The binder covered a patch of cytidine deaminase from Lactobacillales made up of the N-terminal helix, neighbouring loops, and strand and helix residues further along the chain. It was a nanobody (VHH) of 120 residues, numbered here sequentially, like the target, rather than by an antibody scheme. All structures and outcomes came from computational prediction, and none was checked by experiment.

Target sequence: MIETQKLFESIVALVEDHYPTGWGGAAGVLLEDGTILTSISPEFENIGVNVCMETGAYLEAARLKTSITHTLCLVRDNEHAPFKVLTPCGICQERLLFWGPDVLCAITTSNSPVEYVSLRELTPHHWLNAYTD

Starting nanobody: QVQLQESGGGLVQPGGSLRLSCAASGLEDDNYWASWYRQAPGKERELVATTYYSGKYTQYADSVKGRFTISRDNAKNTVSLQMNSLKPEDTAVYYCNLYNDDYYPSYNYWGQGTQVTVSS

Backbone model:
Amino acid sequence: MIETQKLFESIVALVEDHYPTGWGGAAGVLLEDGTILTSISPEFENIGVNVCMETGAYLEAARLKTSITHTLCLVRDNEHAPFKVLTPCGICQERLLFWGPDVLCAITTSNSPVEYVSLRELTPHHWLNAYTD
Amino acid sequence: QVQLQESGGGLVQPGGSLRLSCAASGLEDDNYWASWYRQAPGKERELVATTYYSGKYTQYADSVKGRFTISRDNAKNTVSLQMNSLKPEDTAVYYCNLYNDDYYPSYNYWGQGTQVTVSS
């Protein structure tokens, strides 16, 4: 079975269910065992406590003790617009490093429909590099 | 080895239609974005249309929405692009692309291209 296609489709289904009209967004992770975990970010009244759409998914991954291989975040401007990929923000990149620098992150690009790069490539001068070969 | 063969290009008048086809052989699995790109002389290659193996998600360049339709027949390993209401601006070499993002580095296969010319 095609796991990255399932990840993409699972996130699309979540957006369509939770945001049938207007802006929508959701994220997900693919685990090493083929498990897919998806999540949304609620709109908190205190914006200072907002979390990235990926947060619920990678916290559940931590509970399950299975490594994350891929992360993907999708948004659309409305129900008629195409989905866009959002690169993980800096906070999520730091948190995803828990699963290592080889986690593949879908990035914002115009060159392909979905493009993955490693977290190492997103953070090539990260201070943790002082402790690796 | 994976091989892609495009067909269906040619010369057509504005307002006409063409159907491009891409036959794939040598595929080891089915997890591919199937896409059509085009490149006009002196311009960068641009994405025209794309779809996943399931066919549930498709995306089109704004310039072709409503006029072009991508489809795939997974049993025949073919990807098609129906082009209606063609304009001179659609003149380009059209390329079939299969892109598999389950791998890092990803697998990326291109056809040789087929010429579409829209001219009166």

In the starting model, the binder's CDR1 and CDR2 met the target's N-terminal segment from Ile2 to Glu9, while CDR3 reached target Thr4 and the stretch from Ser112 to Glu121. Each candidate was built from and compared with the reference, the best design up to that point.

Tyr99Asp + Asp102Gly ranked lower than the starting design. Binder Tyr99 had rested against target Ser112 and hydrogen-bonded to the Val114 backbone, while binder Asp102 had bonded to both the backbone and side chain of target Thr4. The candidate could not be placed reliably, and neither edit could be singled out.

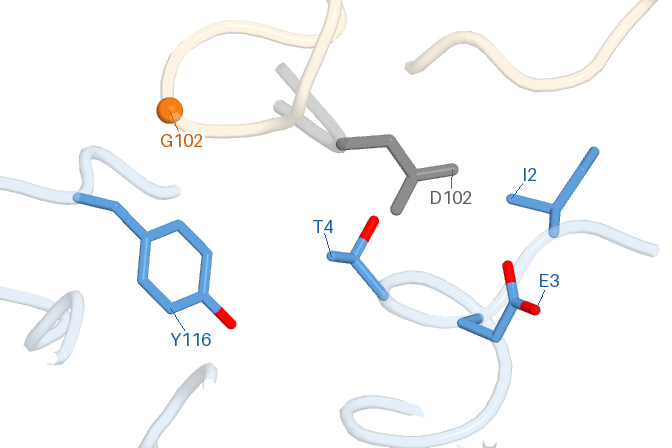
Asp102Gly is overlaid on the reference pose, with the old side chain in gray, the new residue in orange and target Ile2, Glu3, Thr4 and Tyr116 in blue. The close-ups each come from a single predicted structure, whose polar contacts are dashed; the text follows the consensus of the predictions, so the two can differ.

Tyr99Asn alone was predicted to impair binding. Its pose was uncertain, but in this setting the shorter amide may have failed to replace the tyrosine's contacts with target Ser112 and Val114.

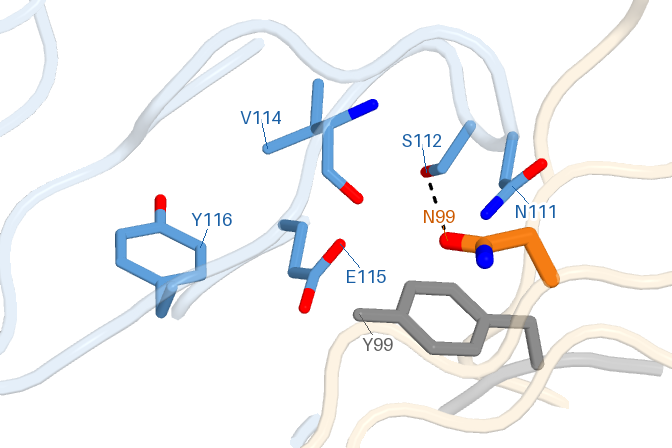
Tyr99Asn is shown beside target Asn111, Ser112 and Val114.

With Asn31Phe, the modelled interface deteriorated. This CDR1 asparagine had lain against target Ile2. A bulky ring may fit poorly there, although no dependable pose was available to show it.

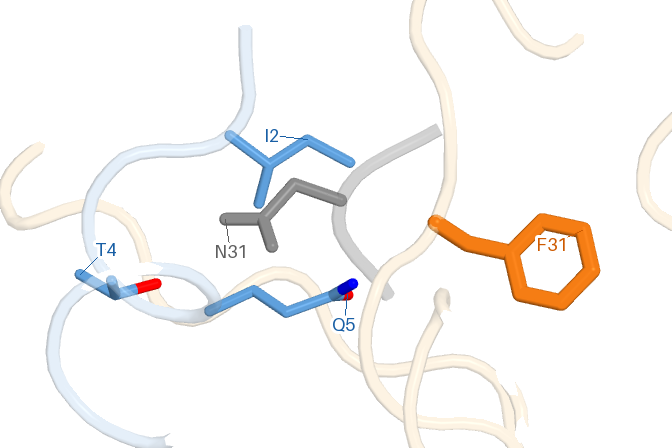
Asn31Phe is superimposed on the reference pose near target Ile2, Thr4 and Gln5.

Asp101Tyr was predicted to be damaging. The CDR3 aspartate had hydrogen-bonded to target Thr4 and leaned on Tyr116. The new arrangement was unresolved, but a large aromatic group plausibly disturbed that short polar link.

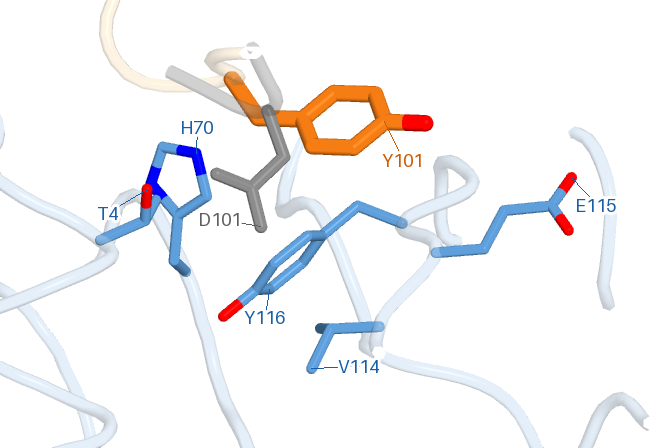
Asp101Tyr appears with target Thr4, His70 and Tyr116.

Asn31Asp + Tyr99His + Tyr104Val ranked lower. Besides changing the binder residues facing target Ile2 and Ser112, it removed a CDR3 tyrosine that had touched target Leu104 and Val117 and hydrogen-bonded to Glu121. Without a trustworthy pose, the cause remained open.

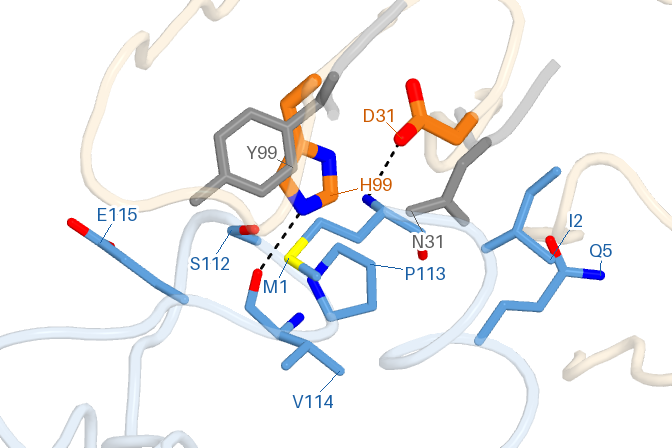
Tyr99His and Asn31Asp are drawn with target residues including Ile2, Gln5, Ser112 and Val114.

Glu28Asp was predicted to be tolerated, ranking about level with the reference. Neither acid at this CDR1 position touched the target consistently, and the edit was not kept.

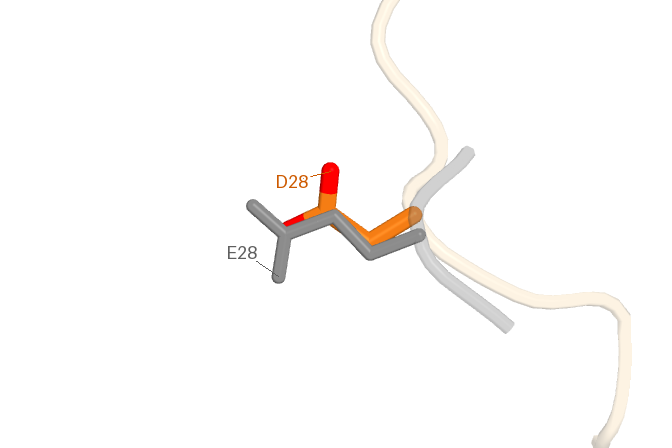
Glu28Asp is shown with no target residue near enough to draw.

Asn31Asp + Asp101Glu + Tyr104Val was predicted to diminish binding. The edits put a charge where the binder had met target Ile2, lengthened the acid that had bonded to Thr4, and removed the hydroxyl that had reached Glu121. The binder's placement was too uncertain to say which mattered, and the starting design remained the reference.

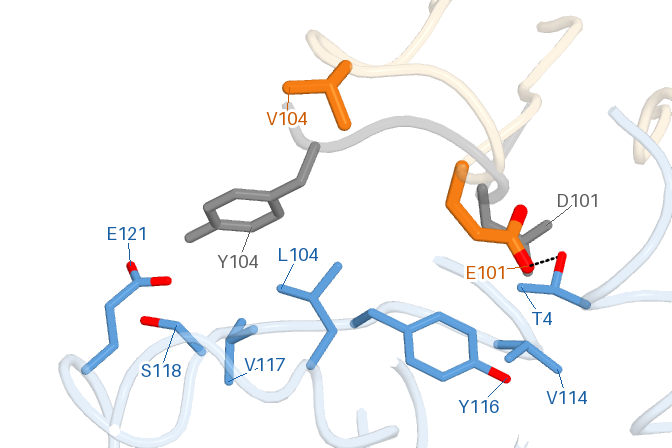
Asp101Glu and Tyr104Val appear near target Thr4, Leu104, Tyr116 and Glu121.

Asn31Leu + Tyr52Gln + Tyr99Ile ranked far higher and became the reference. Binder Leu31 lay against target Met1 as well as Ile2, both natural partners for an aliphatic side chain. In CDR2, Tyr52 had rested on target Gln5 and Phe8, whereas the glutamine hydrogen-bonded to the Gln5 backbone and touched Phe8 and Glu9. Binder Ile99 lost the bond to target Val114 and only grazed Ser112 and Pro113.

Elsewhere, binder Lys56 gained a salt bridge to target Glu9, the binder's Tyr32 backbone bonded to target Gln5, and framework Tyr37 settled against target Asn111. A closer fit around the N-terminal helix may explain the gain, but no single edit could be credited.

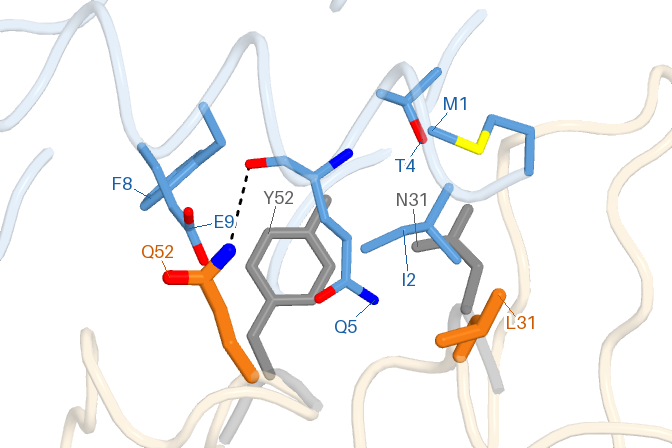
Tyr52Gln and Asn31Leu are shown with target Met1, Ile2, Gln5, Phe8 and Glu9.

Leu31Asp + Ala34Leu + Tyr104Val made the modelled interface deteriorate sharply. Binder Asp31 still touched target Met1 and Ile2 and added Gln5, but brought charge to largely nonpolar neighbours. Binder Val104 kept contact with target Leu104, exchanged Val117 for Tyr116 and lost the Glu121 hydrogen bond. Binder position 34 had no consistent contact before or after, and Asp102 lost its bond to the target's Thr4 backbone. Any of the edits could have contributed.

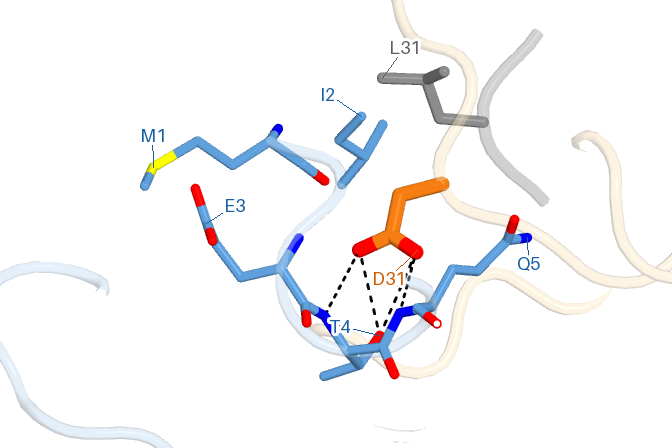
Leu31Asp is drawn beside target Met1 through Gln5.

Lys56His was predicted to impair binding severely. The CDR2 histidine still touched target Glu9, but the salt bridge disappeared, as did the contact between binder Leu31 and target Met1. Histidine is shorter than lysine and mostly neutral, which suggests that this reference depended on the charge pair.

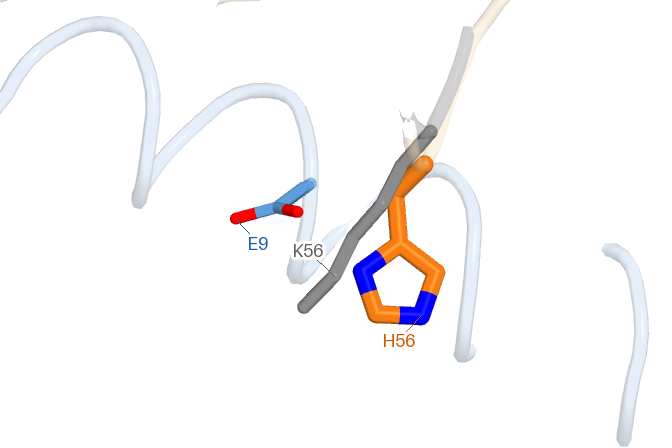
Lys56His is shown next to target Glu9.

With Gln52Asn + Ile99Asn, the modelled interface improved, and both edits were carried forward. Binder Asn52 gave up target Gln5 and Phe8 and hydrogen-bonded to Glu9, which binder Tyr53 now also touched and bonded to. Binder Asn99 had no lasting contact. The Lys56 salt bridge, the Tyr32 bond and the Tyr37 packing gained earlier all disappeared, so the new bonds to target Glu9 may have compensated. Asparagine at binder position 99 had ranked lower as a lone replacement for tyrosine, but here it replaced an already marginal contact.

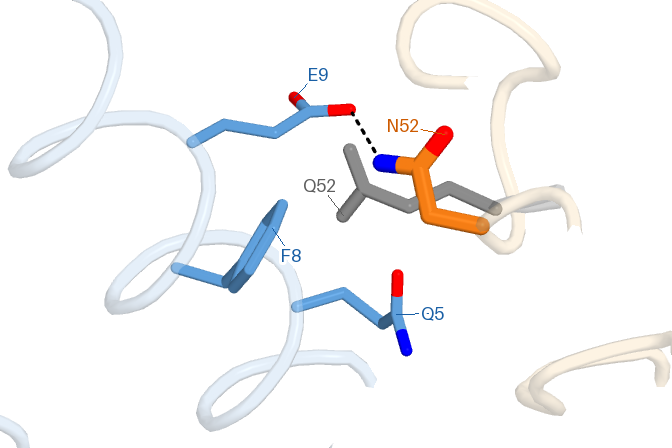
Gln52Asn appears with target Gln5, Phe8 and Glu9.

Leu31Asp + Lys56His + Tyr107Glu ranked lower than this new reference. Binder Asp31 touched target Met1 and Ile2, where the leucine had by now lacked a stable contact. Either residue at binder position 56 only brushed target Glu9, and binder position 107 stayed out of regular contact. The contacts did not explain the decline.

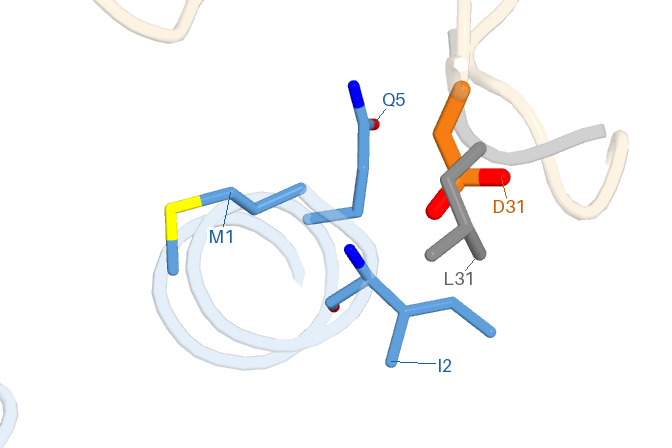
Leu31Asp is shown near target Met1, Ile2 and Gln5.

Asp29Leu was predicted to boost binding and joined the reference. Neither residue at this CDR1 position engaged the target consistently, so the effect was probably indirect, perhaps through loop shape. The binder's Leu31 backbone gained a bond to target Gln5, binder Asn100 bonded to the target's Met1 backbone, and binder Tyr37 again nestled against target Asn111. Binder Tyr104 lost touch with target Val117.

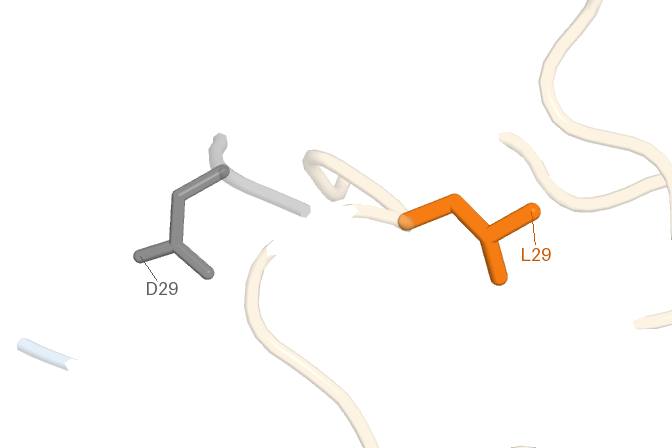
Asp29Leu is shown with the earlier binder overlaid on the new pose and no target residue close enough to draw.

Tyr53Pro + Asp101Glu + Tyr104Val was predicted to be damaging. Binder Tyr53 had spanned target Ile2, Gln5 and Glu9, hydrogen-bonding to Gln5 and Glu9, whereas proline merely touched Gln5. Binder Glu101 bonded to target Thr4 and Gln5 but lost a backbone bond to His70, and binder Val104 could not bond to target Glu121. New polar links from binder Asn52, Lys56 and Asn99 apparently did not offset these losses, which came with others at Leu31 and Tyr37.

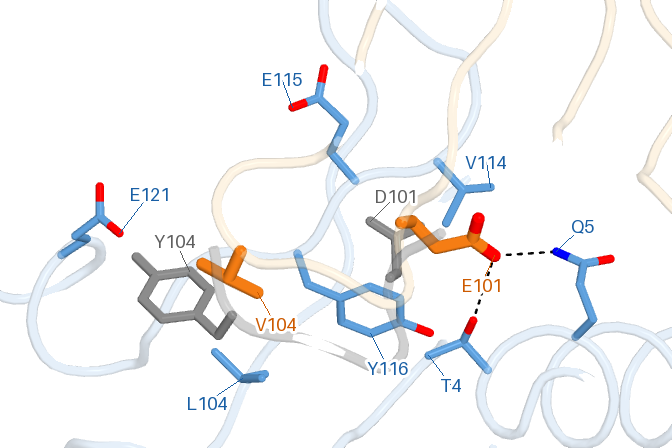
Asp101Glu and Tyr104Val are drawn with target Thr4, Gln5, Leu104, Tyr116 and Glu121.

Tyr53Pro by itself ranked far lower. Proline again kept only the packing against target Gln5, and binder Leu31, Leu47 and Asn100 lost contacts too. It lacks tyrosine's ring, hydroxyl and backbone NH and constrains the loop, any of which could account for the drop.

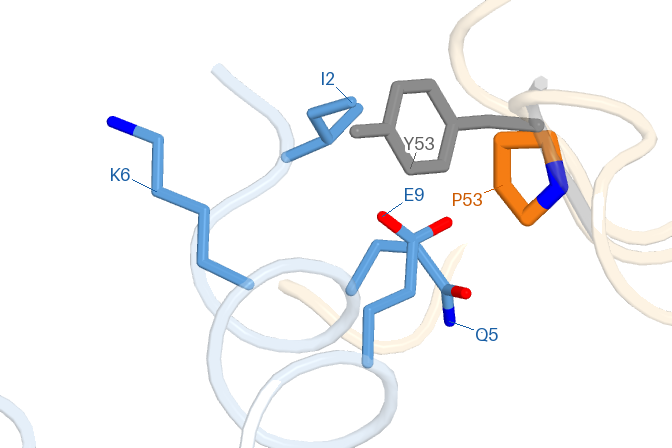
Tyr53Pro appears beside target Ile2, Gln5, Lys6 and Glu9.

The best design overall carried Asp29Leu + Asn31Leu + Tyr52Asn + Tyr99Asn. It ranked far higher than the start, and its interface was predicted with confidence.

Final nanobody: QVQLQESGGGLVQPGGSLRLSCAASGLELDLYWASWYRQAPGKERELVATTNYSGKYTQYADSVKGRFTISRDNAKNTVSLQMNSLKPEDTAVYYCNLNNDDYYPSYNYWGQGTQVTVSS

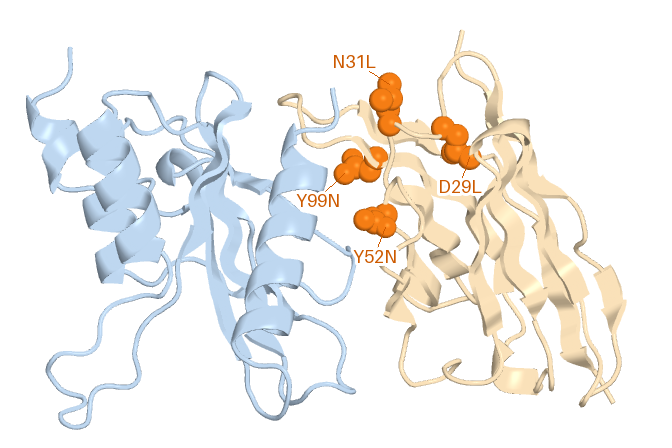
The whole final complex is shown with the target in pale blue, the binder in pale orange and the side chains that differ from the start as orange spheres.

The predictions favored a binder that surrounded target Glu9 with hydrogen-bond donors, here Asn52, Tyr53 and Ser54, and covered target Phe8 with aromatic rings, here Trp33 and Tyr57. In CDR3 they favored keeping the short acids Asp101 and Asp102 near target Thr4, and Tyr104 within reach of target Leu104 and Glu121, although binder positions 102 and 104 were never edited alone. Framework Tyr37 and Leu47 held target Asn111 but went untested. Leucine was preferred at binder position 29 and, less certainly, at 31, while position 99 ultimately needed no direct contact.

The predictions argued against proline at binder position 53, aromatic bulk at 31 or 101, and histidine at 56 where lysine formed a salt bridge. Aspartate at 31 and valine at 104 appeared only in lower-ranking combinations, which made them suspect without isolating their cost.